# Mutating a nanobody against a bacterial sulfatase N-terminal domain-containing protein

The target is a bacterial sulfatase N-terminal domain-containing protein.

Target sequence: MNLFERQTTINDRATALTYQISTVSFALSGLINKDYRLSFRQNLNLILIMTAQQIHLIDRLLHFHDPINRTSIMHRVFIGQARMIAGLWPQFHEKGSLEFFSDKQLEYFQYSDILSDNEIHYPRHSLLWEYGEEIAKTADQSKNHSIILLTSETYRYSYIDNSDMMHFIYG

Starting nanobody, numbered sequentially like the target: QVQLVESGGGLVQPGRSLRLSCAASGYTSDILVMAWYRQAPGKQRELVASILYFGFTRYADSVKGRFTISRDNGKNTVYLQMNSLKPEDTAVYYCNVDGGQYWGQGTQVTVSS

All structures and changes in binding described here are computed predictions, unconfirmed by measurement.

## R58L

The nanobody's R58, in CDR2, forms a salt bridge with target D103 and rests against target L106. Leucine here is far inferior to the start by the score, and the complex can no longer be modelled reliably. Losing the charge pair may contribute, though no new contacts can be read to check this.

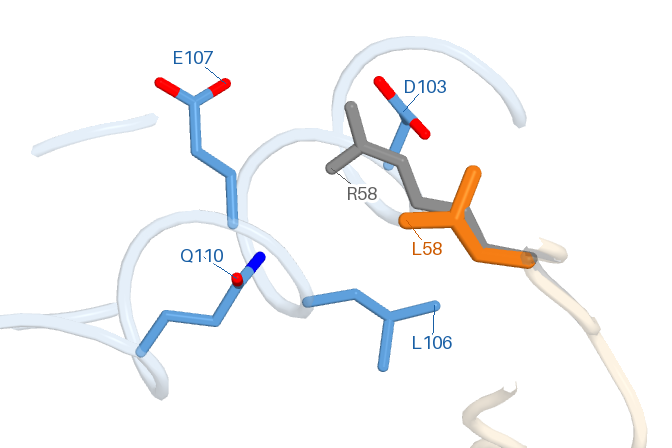
R58L laid onto the earlier pose, with the old side chain gray, the new one orange, and target D103, L106, E107 and Q110 blue. The close-ups each come from a single predicted structure, whose polar contacts are dashed; the text counts only contacts that most of the models share.

## F56Y

In CDR2, F56 lies against target E99, S102, D103 and L106. The mutation is expected to help, and this becomes the best design so far. Tyrosine keeps those contacts and adds a hydrogen bond to D103. Its hydroxyl probably suits the acidic surroundings while the ring fills the same space.

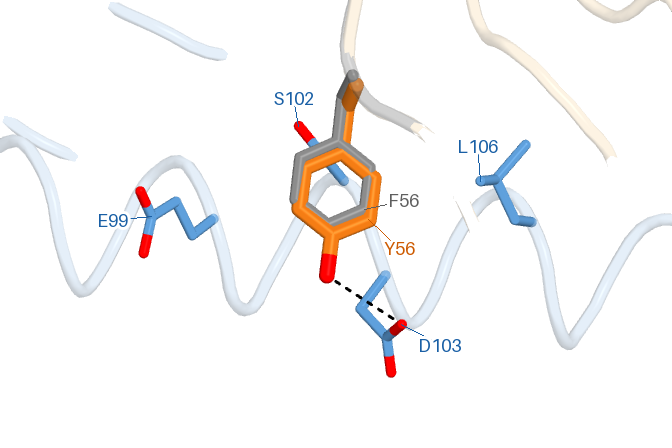
F56Y with target E99, S102, D103 and L106.

## S29R/L52Y

S29 in CDR1 touches target P67, and L52 in CDR2 meets target S102 and L106. By the score, the pair is inferior to the F56Y design and is dropped.

R29 hydrogen-bonds to the backbone of target H63. Y52 trades target L106 for F78 and Q105 and bonds to the S102 backbone. However, the nanobody's D30 loses its hold on target R70 and T71, which may outweigh the gains. Either mutation could be responsible.

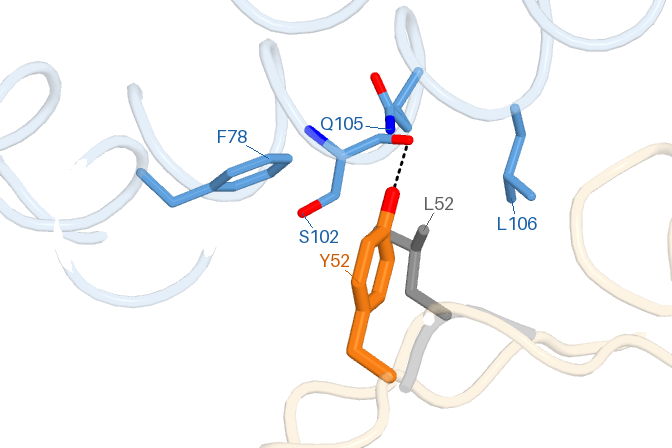
L52Y with target F78, S102, Q105 and L106.

## F54K/T57K

Both positions are in CDR2, where F54 sits against target H75 and F78 while T57 only grazes target L106. Together, the lysines are expected to hurt badly.

The nanobody shifts, K54 retains only target H75, and K57 finds no lasting partner. A flexible, charged chain is plausibly a poor substitute for a ring beside target F78, although the two mutations cannot be judged separately.

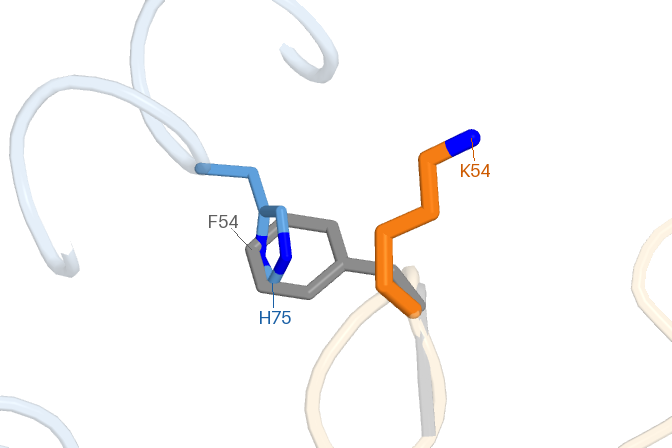
F54K near target H75, with the old binder laid onto the new pose.

## L32Q/L52W

L32 in CDR1 contacts target D59, Q105 and F109, and L52 lies against target S102 and L106. This design is inferior by the score to the best so far.

Q32 hydrogen-bonds to target D59, while W52 bonds to target S102 and reaches F78 and Q105. The pose moves, costing the hydrogen bonds from nanobody D30 to target T71 and from nanobody Y56 to target D103. Like tyrosine, tryptophan at 52 leaves target L106, hinting that large rings fit poorly here, though neither is tested alone.

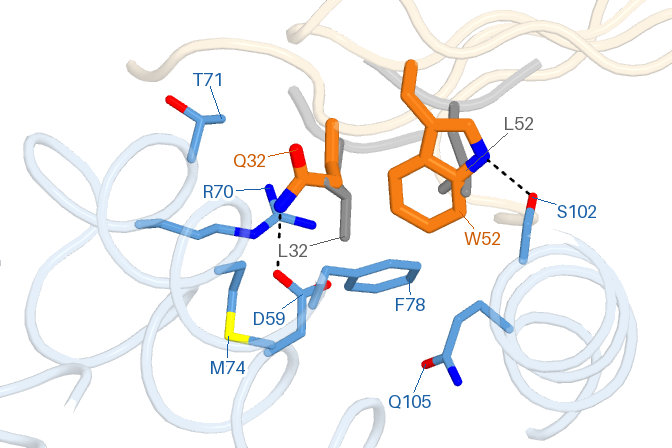
L32Q/L52W with target D59, R70, T71, M74, F78, S102 and Q105.

## S50M/L52G

S50 in CDR2 just brushes target L106, which L52 contacts along with target S102. The expected effect is to hurt severely, and no dependable binding arrangement emerges. Glycine removes a hydrophobic side chain and methionine may crowd the site, but their shares of the loss are unknown.

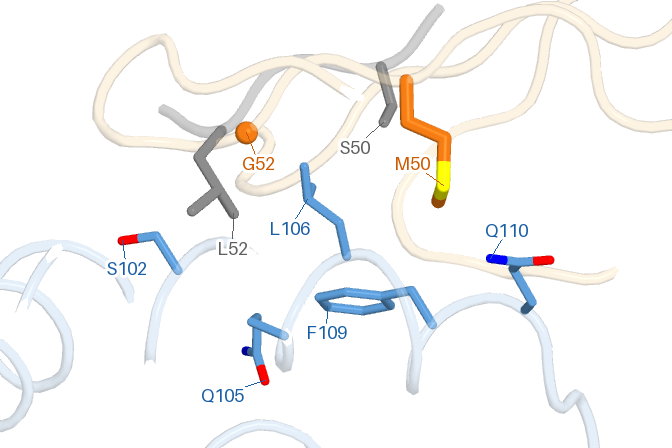
S50M/L52G with target S102, Q105, L106, F109 and Q110.

## I51M/Y56N

I51 in CDR2 has only marginal contact with target L106. Y56 spans target E99, S102, D103 and L106 and hydrogen-bonds to D103. The score puts this pair far below the best design so far, and the nanobody's placement becomes uncertain. Asparagine is probably too small to cover the same surface, though methionine could also disturb the loop.

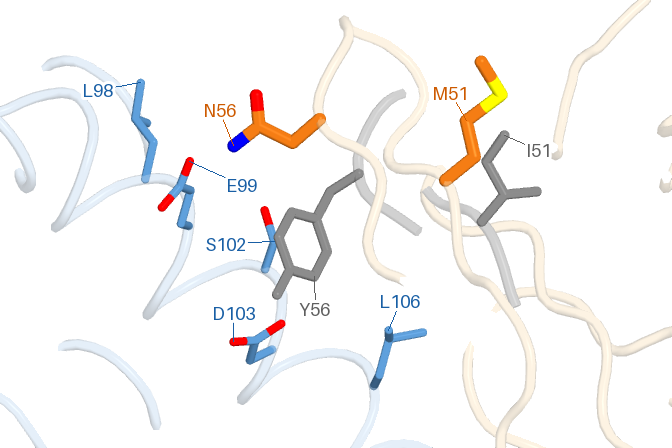
I51M/Y56N with target L98, E99, S102, D103 and L106.

## S50D

Here S50, at the fringe of target L106, changes alone. Aspartate is expected to hurt greatly.

D50 presses against L106, while the nanobody's Y56 and R58 lose their hydrogen bond and salt bridge to target D103. A negative charge beside a leucine, and near an acidic patch, is likely costly to bury.

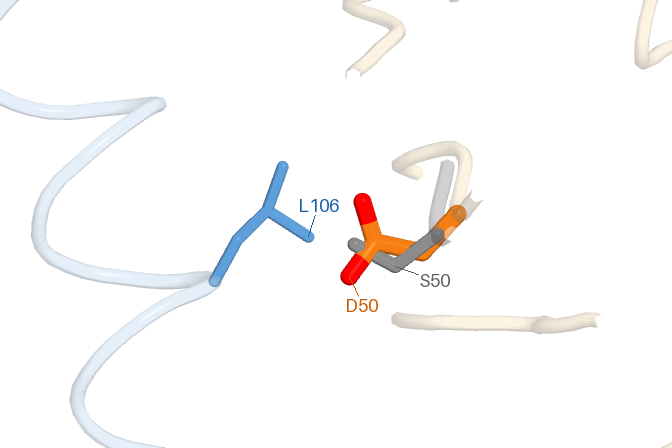
S50D with target L106.

## G99W

G99 in CDR3 has no side chain and scarcely reaches target F109. Tryptophan is superior by the score, so F56Y/G99W becomes the best design so far.

W99 lies against target H56, R60, H63, R70 and F109. CDR1 adjusts too: S29 now bonds to the backbone of target P67, and the D30 backbone switches from target R70 to T71. The gain probably comes from filling unused space with a broad ring, a good partner for histidine and arginine side chains.

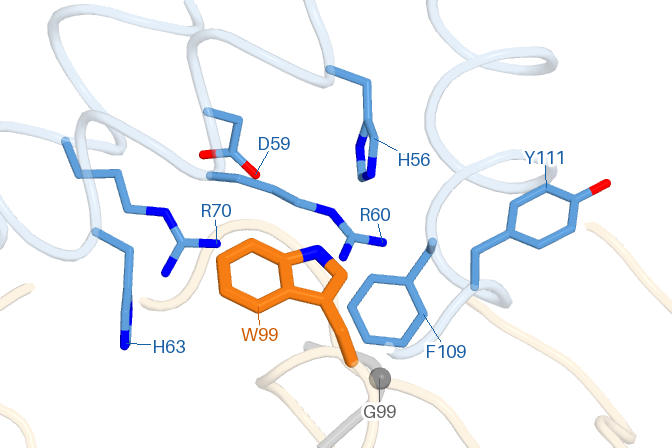
G99W with target H56, D59, R60, H63, R70, F109 and Y111.

## L32K

L32 now touches target M74, and its backbone hydrogen-bonds to target T71. With lysine, the design is far inferior by the score and has no trustworthy modelled position. The site may need a nonpolar side chain beside M74, which would also fit the earlier result with glutamine.

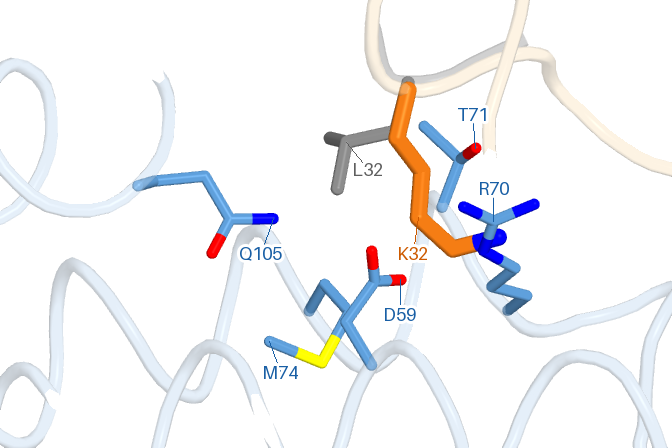
L32K laid onto the earlier pose, with target D59, R70, T71, M74 and Q105.

## Q101D

Q101 in CDR3 makes no persistent contact with the target. The mutation is expected to hurt and is not kept. D101 also stays clear of the target, and the nanobody's D98 even gains a salt bridge with target R70, so the contacts do not explain the loss.

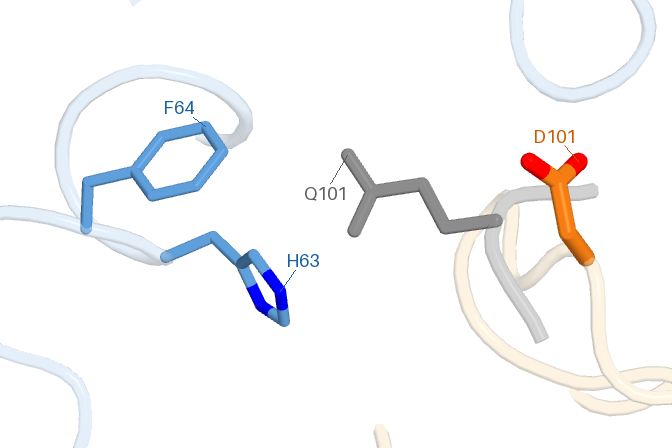
Q101D with target H63 and F64.

## R58G

In the current design, R58 pairs with target D103 and touches target L106 and E107. Glycine leaves the score about level, and F56Y/G99W remains the best design so far.

G58 keeps only a faint contact with target L106, while nanobody S50 gains target F109 and CDR1 contacts rearrange. The salt bridge is thus dispensable in this model, perhaps because other contacts compensate. Loss of charge alone may therefore not explain the leucine result, although that came from a different parent.

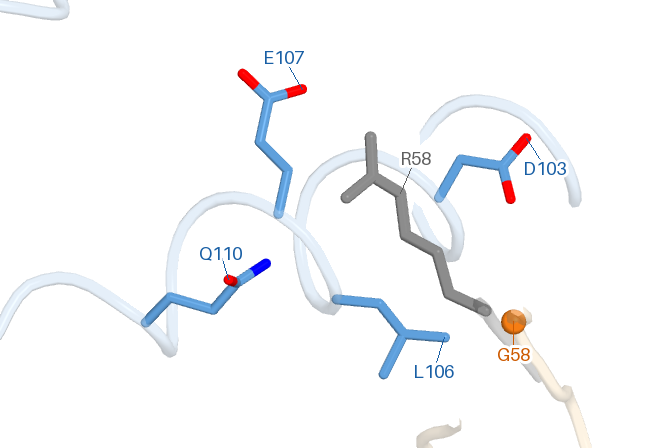
R58G with target D103, L106, E107 and Q110.

## F54W/T57V

F54 rests against target H75 and F78, and T57 skims target L106. The pair is expected to help, and joins F56Y and G99W in the best design so far.

W54 keeps both ring contacts and adds a hydrogen bond to target S102, while V57 stays peripheral. Nanobody L47 and S50 gain target F109 and L32 gains target R70, as W99 gives up both. The indole's combination of aromatic surface and hydrogen-bond donor is a plausible cause, but valine may contribute.

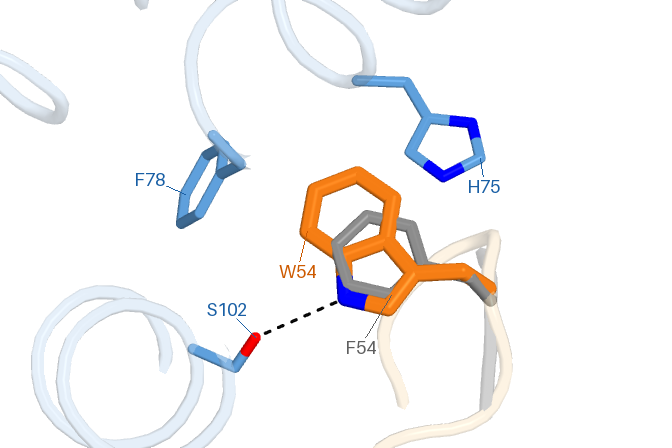
F54W with target H75, F78 and S102.

## R58T

R58 still forms its salt bridge with target D103 and contacts target L106. Threonine is inferior by the score, so arginine stays.

T58 keeps only L106. Nanobody L32 also loses target R70, and framework residue L47 loses target F109. Given the glycine result, the cost may lie in how a branched side chain fits here as well as in the missing charge.

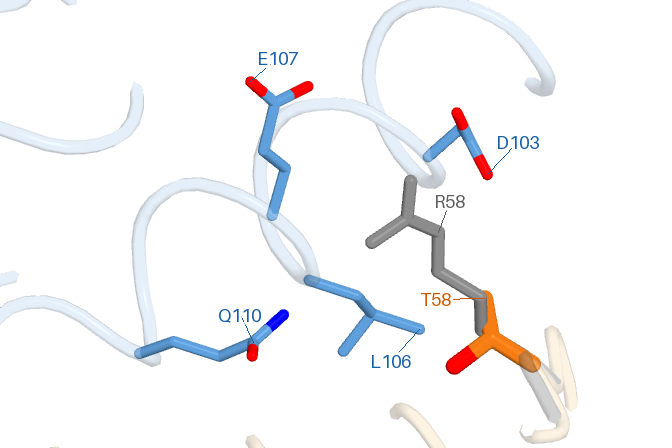
R58T with target D103, L106, E107 and Q110.

## L52T

L52, against target S102 and L106, now changes on its own. Threonine is expected to hurt substantially and is not adopted.

T52 reaches L106 but not S102, and nanobody S29, L32 and S50 each lose a contact. Together with the paired mutations at 52, this suggests that leucine has about the right size and hydrophobicity for the space.

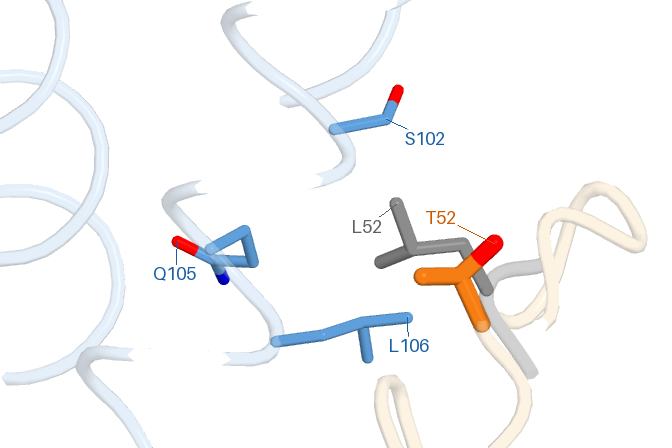
L52T with target S102, Q105 and L106.

## The final design

The best design overall carries F54W/F56Y/T57V/G99W. It is far superior to the start by the score, and its interface is predicted with confidence.

Final sequence: QVQLVESGGGLVQPGRSLRLSCAASGYTSDILVMAWYRQAPGKQRELVASILYWGYVRYADSVKGRFTISRDNGKNTVYLQMNSLKPEDTAVYYCNVDWGQYWGQGTQVTVSS

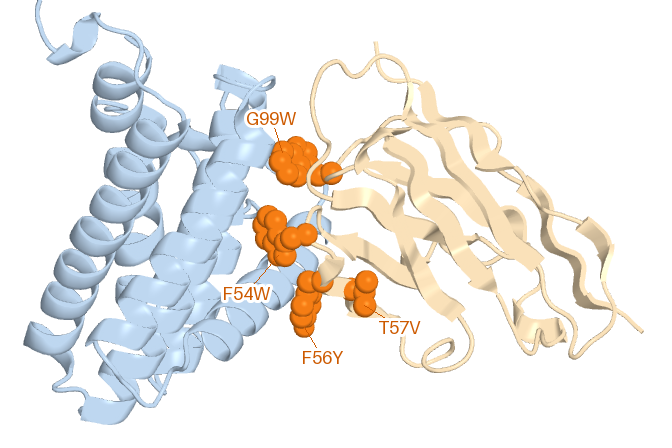
The final complex, with the target pale blue, the nanobody pale orange and the side chains that differ from the start as orange spheres.

## What this target wants from a binder

The predictions favor aromatic side chains at three nanobody positions on this mostly helical surface. Tryptophan at 99 covers target H56, D59, R60 and H63. Tyrosine at 56 lies along target E99, S102, D103 and L106 and hydrogen-bonds to D103. Tryptophan at 54 meets target H75 and F78 and bonds to S102, though its benefit is seen only together with V57.

They also favor keeping leucine at nanobody 52, against target S102 and L106, and at 32, against target R70 and M74. A small, neutral residue suits 50, beside target L106 and F109. Arginine at 58 pairs with target D103, with glycine the only replacement tried that holds level. In the final model, nanobody S29 and D30 bond to target P67 and T71, and D98 pairs with target R70, although the value of these bonds is not tested in isolation.

The predictions disfavor charge at nanobody 32 or 50, threonine at 52, leucine or threonine at 58, and aspartate at 101. Paired mutations also caution against losing the rings at 54 and 56 or enlarging 52. New hydrogen bonds accompany an expected gain when the existing packing is preserved, and a loss when it is displaced.